# Fitting a nanobody to a mixed surface on ParE

A surface that mixes hydrophobic and charged side chains poses a double problem: a binder must cover the nonpolar groups without stranding the charges beside them. This site, on the plasmid stabilization system protein ParE from an unclassified Flavobacterium, spreads that mixture across helices and a strand.

Target sequence: MLKSVRWSSFASKDLSNLLDYLEAKWNKKVCLNFIEKLDHSIHQIQINPAQFPYFNASLQIRKCVITKHNSLFYRVTSTRIEILRLYDTRQNPNDFSF

Starting nanobody (VHH): QVQLVESGGGLVQAGGSLRLSCAASGSISSIFRMGWYRQAPGKQRDFLAVILSNGSTYYADSVKGRFTISRDNAKNTAYLQMNSLKVEDTAVYYCAAADSESLTISYWGQGTQVTVSS

Predicted structure:
Amino acid sequence: MLKSVRWSSFASKDLSNLLDYLEAKWNKKVCLNFIEKLDHSIHQIQINPAQFPYFNASLQIRKCVITKHNSLFYRVTSTRIEILRLYDTRQNPNDFSF
Amino acid sequence: QVQLVESGGGLVQAGGSLRLSCAASGSISSIFRMGWYRQAPGKQRDFLAVILSNGSTYYADSVKGRFTISRDNAKNTAYLQMNSLKVEDTAVYYCAAADSESLTISYWGQGTQVTVSS
């Protein structure tokens, strides 16, 4: 049985901002392609939550690359997968907050 | 638990129209997005359309201009209006939903058959 997924309010806002940005700069097709890749990445995390490497092992934060430019940052608990942030991987990692 | 039930499928002649419905029930608090997929025999399940809670809609190129997704939030129901149907639209059509906490597709309907005859 796959663990359930829960998005933090920060991560939900990250997604909304990204979709708005992609639609404004590009088009709906780019947004759709991102949504499809996001869904695939979440499913892969659910199949094997430990398959992606730690971004920060002390905080138990793992990083799943969705596209060249965007990654999911998540934590696995006993009951669920918590999506903490959705960040542009070109940003300085020192600027990430969780 | 959320349950999705599709309806409105059937047999239709090419060039015709059908309207599919997907009613969500159960432990629904808020549905973030609802979408439609289809699967023809021997093929993978294909994305068709999705509508987000803010009203934004996205369509696969294969159905753009012919299909329209909409939703009635009061009824927790999504609709797929399918116009100018072609024989290649023959498939089982599935509704899918993501709730506001998971934001990913977590619920699937059992499907409704659409058959387009020439």

All structures and binding changes here were computational predictions, not observations. Numbering runs sequentially along each chain, without an antibody scheme.

Initially, the binder's CDR3 met target W7, S12 and I42, its CDR2 lay along the helix from K28 to I35, and its CDR1 reached D39. Framework F47 rested on target L32, and framework D61 paired with target K29. Each trial changed the parent sequence, meaning the best design so far.

## Trial 1: S102G+T104P

In CDR3, S102 made a backbone hydrogen bond to target W7, and T104 packed against target I42. Versus the parent sequence, S102G+T104P was predicted to be far weaker and was dropped. No reliable pose emerged. Glycine's flexibility, proline's constraint or both may have disturbed the loop.

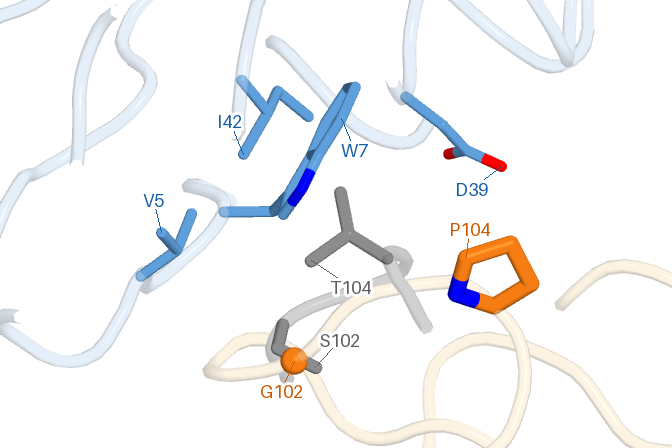
S102G+T104P, with old side chains in gray, new ones in orange, and target V5, W7, D39 and I42 in blue. Here and below, any dashes link polar atoms that lie close in one sampled model; some don't hold up in repeat predictions, and the text doesn't count them.

## Trial 2: E101V

CDR3's E101 was hydrogen-bonded to target W7, backbone to backbone. The change left predicted affinity about the same and was not kept. Valine preserved that bond and leaned on target R6, suggesting that the main chain mattered more here than the charge.

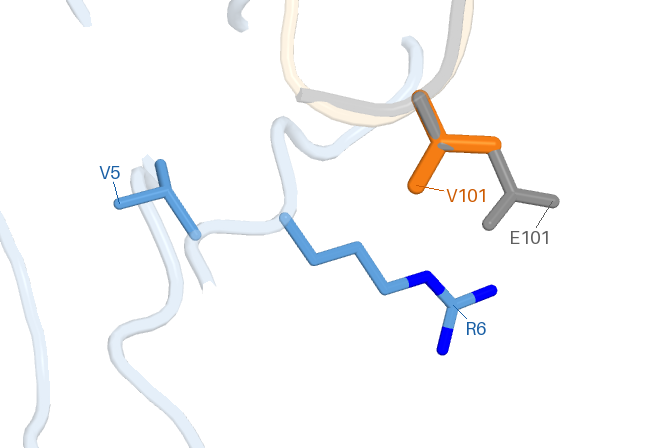
E101V beside target V5 and R6.

## Trial 3: Y58Q

CDR2's Y58 lay against target K28, C31, L32 and I35. In modelled binding, Y58Q greatly underperformed the parent sequence and was discarded. The variant could not be placed with confidence; glutamine probably could not replace the ring's broad packing surface.

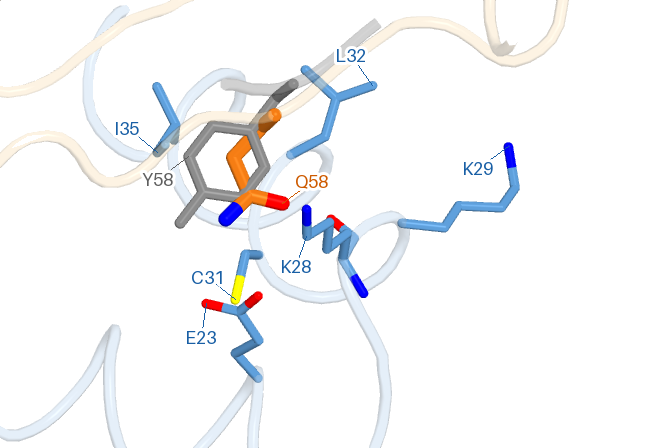
Y58Q with target E23, K28, K29, C31, L32 and I35.

## Trial 4: F32Y

CDR1's F32 had no persistent target contact. Carrying F32Y, the nanobody was predicted to bind more strongly, and it became the parent sequence. Tyrosine only grazed target L15 and L19. Its hydroxyl may have suited a partly exposed position, but such light contacts explained little.

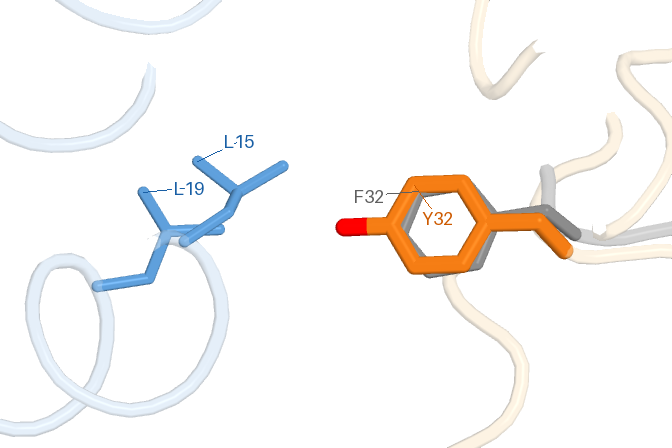
F32Y near target L15 and L19.

## Trial 5: L52R

CDR2's L52 brushed target L19. When L52R was introduced, the computed complex was much weaker, so leucine stayed. The variant's pose was uncertain, but a long, charged side chain may have been costly beside a nonpolar residue.

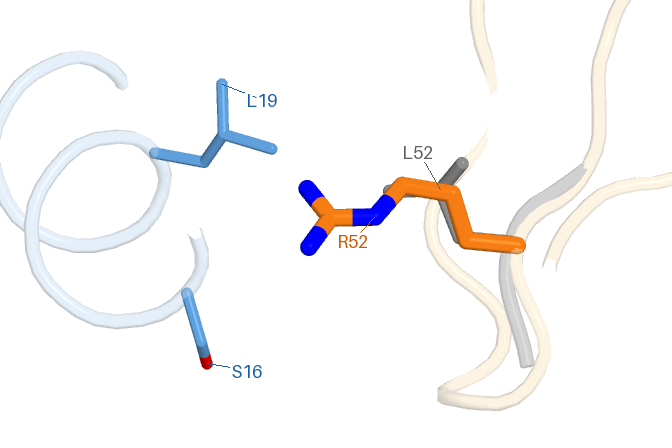
L52R laid onto the earlier design's pose, with target S16 and L19.

## Trial 6: S30G

CDR1's S30 made no lasting contact with ParE. S30G made predicted binding stronger and was carried forward. Glycine made no lasting contact either, so the contacts did not explain the gain; an effect on loop shape was one possibility.

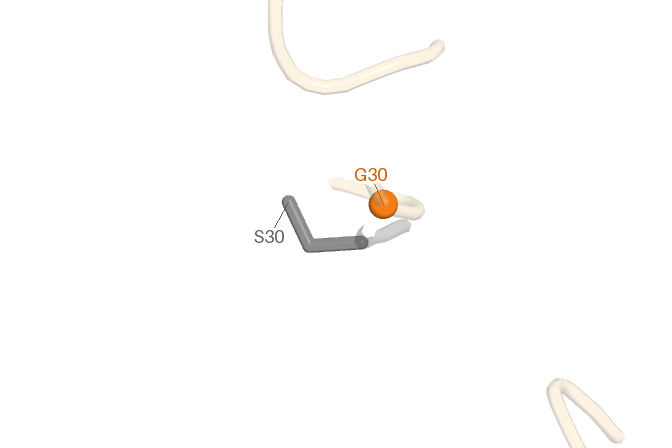
S30G, with no target residue close enough to draw.

## Trial 7: S56K+S106Q

CDR2's S56 skimmed target E23 and K28, while CDR3's S106 had no regular target partner. Against the parent sequence, S56K+S106Q was computed to bind far more strongly, and both changes were kept.

K56 formed salt bridges with target D20 and E23, and Q106 hydrogen-bonded to target Q46. Packing also appeared elsewhere: binder R33 on target I35, binder L103 on target L15, and binder T104 on target L38. The longer side chains apparently reached partners that serine could not and may have seated the binder more closely, though neither change could be credited alone.

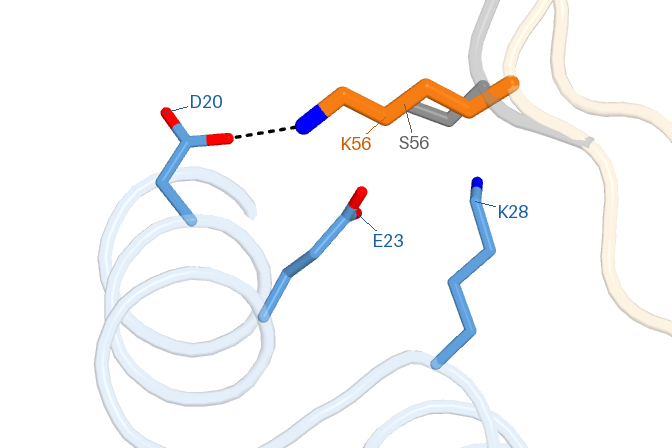
S56K with target D20, E23 and K28.

## Trial 8: R33N+T57Y

CDR1's R33 packed against target I35 and formed a salt bridge with D39; CDR2's T57 made a backbone hydrogen bond to target K28. Together, the changes sharply lowered predicted affinity and were rejected. N33 lost steady contact, whereas Y57 kept the bond and added packing against K28. Losing arginine was the likelier cause, although it was not isolated.

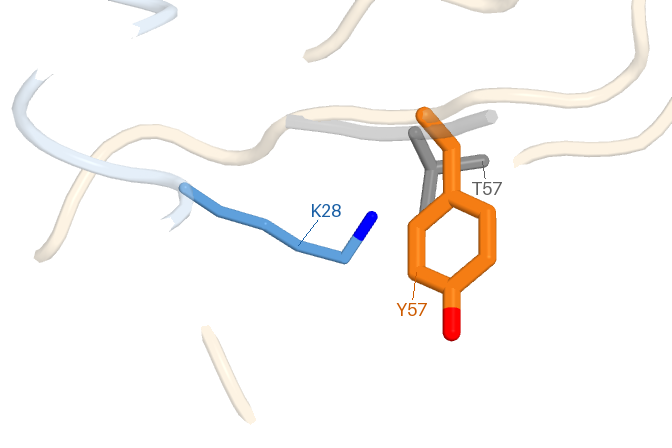
T57Y beside target K28.

## Trial 9: T57G+S102P

Binder T57 and S102 made backbone hydrogen bonds to target K28 and W7, respectively, and S102 also rested on target V5. The variant's modelled binding fell far below that of the parent sequence, which stood. No dependable pose was found. Proline lacks a backbone NH and may have disrupted pairing with the strand, while glycine may have loosened CDR2.

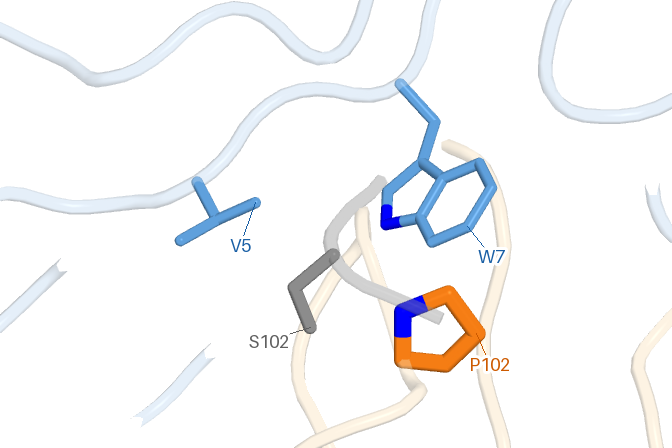
S102P with target V5 and W7.

## Trial 10: L103W

CDR3's L103 nestled against target W7, S12 and L15. With L103W, the nanobody was expected to be a much weaker binder, so leucine remained. Tryptophan contacted target W7, L15, I35 and L38 and hydrogen-bonded to D39, while binder E101 gained a salt bridge with target R6. However, binder R33, S102 and T104 each lost packing, suggesting that the bulky ring displaced its neighbours.

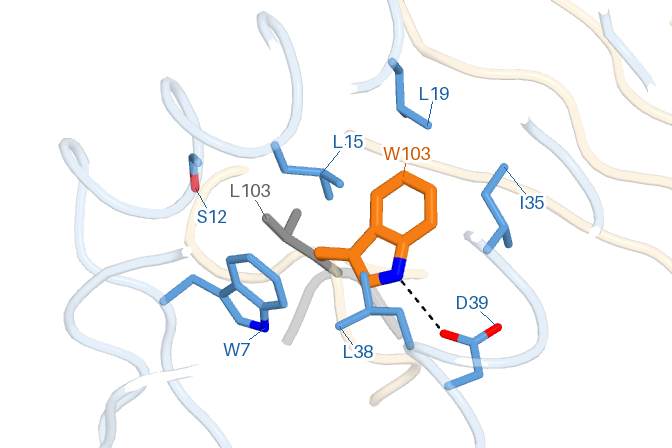
L103W among target W7, S12, L15, L19, I35, L38 and D39.

## Trial 11: L103F

Phenylalanine next replaced the same leucine, which touched target W7, S12 and L15. With L103F introduced, the predicted complex was weaker, and the change was dropped. The ring met the same residues, so the contacts did not explain the loss. Branched leucine perhaps fitted better than a flat ring.

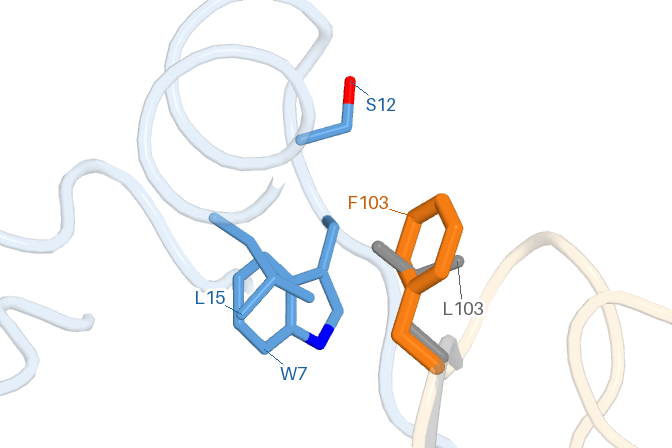
L103F with target W7, S12 and L15.

## Trial 12: Y58R+Y59W

Binder Y58 covered target K28, C31, L32 and I35 and by now hydrogen-bonded to E23; its neighbour Y59 grazed target L32. Y58R+Y59W made computed binding far weaker and was discarded.

R58 formed a salt bridge with E23 and kept the packing except at I35, while W59 still only grazed L32. Binder F47 reached I35 and binder E101 paired with target R6, but binder T57 lost its backbone bond to K28. The new charge pairs apparently could not offset the altered fit.

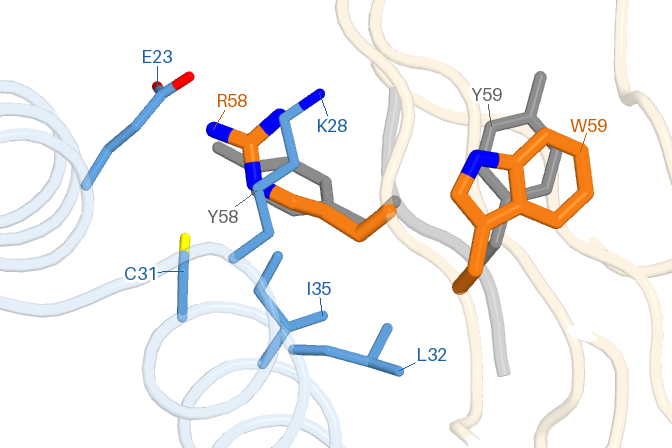
Y58R+Y59W with target E23, K28, C31, L32 and I35.

## Trial 13: Y58V

Valine replaced the same tyrosine, which spanned target E23, K28, C31, L32 and I35. Compared with the parent sequence, Y58V was predicted to be far weaker and was rejected. Valine reached only K28 and L32. Binder K56 lost its bridge to target D20, and T57 its bond to target K28, suggesting that tyrosine also positioned the surrounding loop.

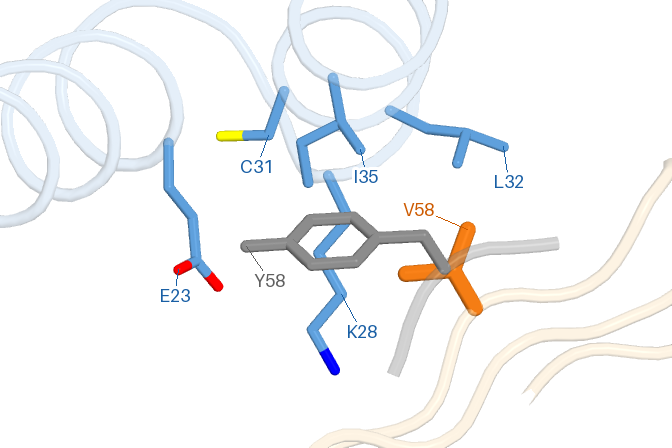
Y58V with target E23, K28, C31, L32 and I35.

## Trial 14: Y59W

Binder Y59, in light contact with target L32, was now changed alone. Y59W left modelled affinity essentially unchanged and was not adopted. Tryptophan leaned on target K28, while binder F47 and V50 gained packing on target I35 and L32, respectively, without evident benefit. This pointed to Y58R as the damaging change in trial 12.

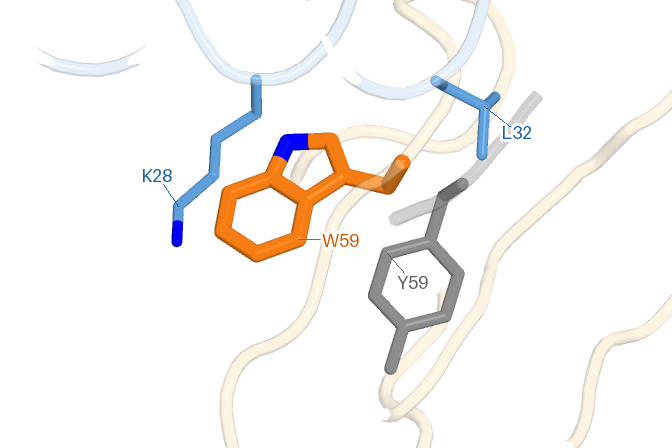
Y59W near target K28 and L32.

## Trial 15: R33F

Binder R33 lay on target I35 and paired with D39. In predicted binding, R33F trailed the parent sequence by a wide margin and was dropped. Its placement was unresolved. Phenylalanine could offer packing but no positive charge, which probably deprived D39 of a needed partner.

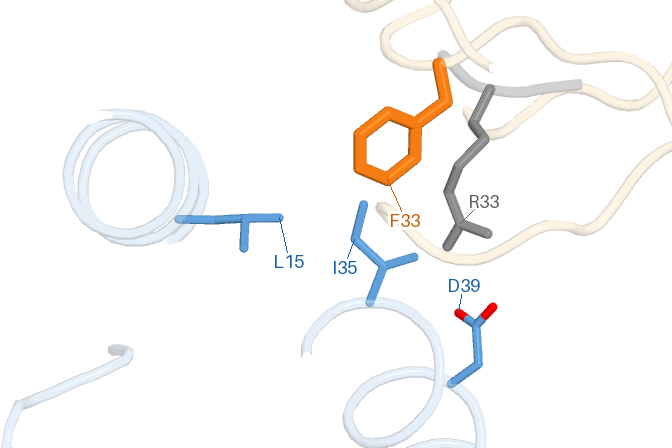
R33F with target L15, I35 and D39.

## Trial 16: K56N+Q106S

Binder K56 bridged target D20 and E23, and binder Q106 hydrogen-bonded to target Q46. Carrying K56N+Q106S, the nanobody was predicted to bind far more weakly, so the parent sequence stood. N56 merely brushed target D20, E23 and K28, and S106 had no steady contact. The extra packing from trial 7 vanished too, suggesting that it depended on one or both positions.

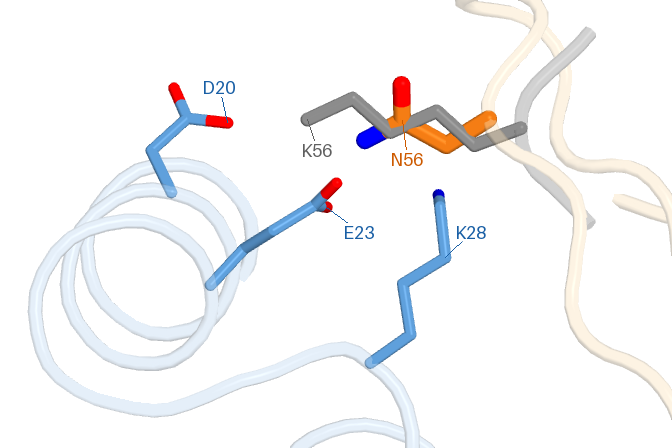
K56N with target D20, E23 and K28.

## Trial 17: K56R+Q106S

Arginine now replaced the lysine paired with target D20 and E23, and serine again replaced the glutamine bonded to target Q46. The modelled complex was much weaker, and neither change was kept. R56 retained the salt bridges and packed against D20, yet the Q46 bond and the same extra packing disappeared. This implicated the loss of Q106, although a poor fit of arginine could not be excluded.

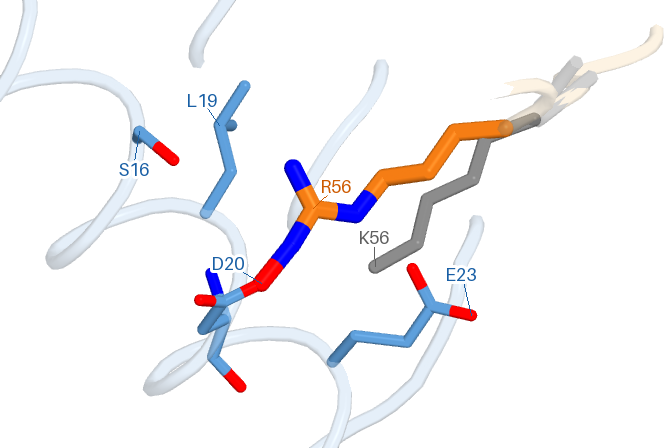
K56R with target S16, L19, D20 and E23.

## Trial 18: I105L

CDR3's I105 packed against target D39 and made a backbone hydrogen bond to it. I105L made predicted binding weaker and was not kept. Leucine scarcely reached D39, and binder R33 and L103 lost packing on target I35 and L15, respectively. Isoleucine's branching near the backbone may have held the loop in position.

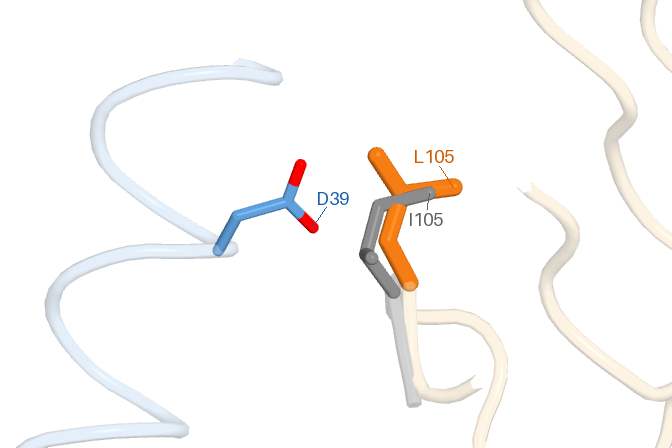
I105L beside target D39.

## The resulting design

The best design came from trial 7 and carried F32Y+S30G+S56K+S106Q. It was predicted to bind far more strongly than the start, with a confidently modelled interface.

Final sequence: QVQLVESGGGLVQAGGSLRLSCAASGSISGIYRMGWYRQAPGKQRDFLAVILSNGKTYYADSVKGRFTISRDNAKNTAYLQMNSLKVEDTAVYYCAAADSESLTIQYWGQGTQVTVSS

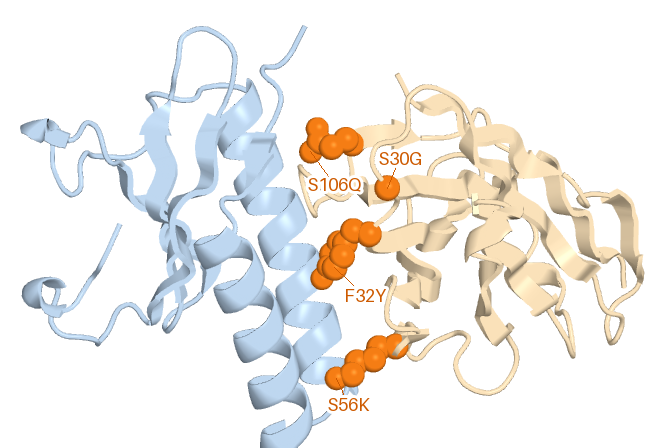
The final complex, with the target pale blue, the binder pale orange and side chains differing from the start as orange spheres.

## What this target wants from a binder

The predictions favored closely fitted packing supported by polar partners. On the binder, that meant tyrosine at 58 across the target's K28 to I35 helix, leucine at 103 against target W7, S12 and L15, and isoleucine at 105 beside target D39. Arginine at 33 answered D39's charge. Lysine at 56, facing target D20 and E23, was favored together with glutamine at 106, facing target Q46. Binder Y32 and G30 helped for less clear reasons, while positions 59 and 101 tolerated the replacements tried.

The predictions argued against aromatic rings at 103, arginine at 52, and replacing R33 or Y58. They also disfavored the glycine and proline combinations tried at 57, 102 and 104. Added contacts did not by themselves improve predicted binding, especially when established ones were lost.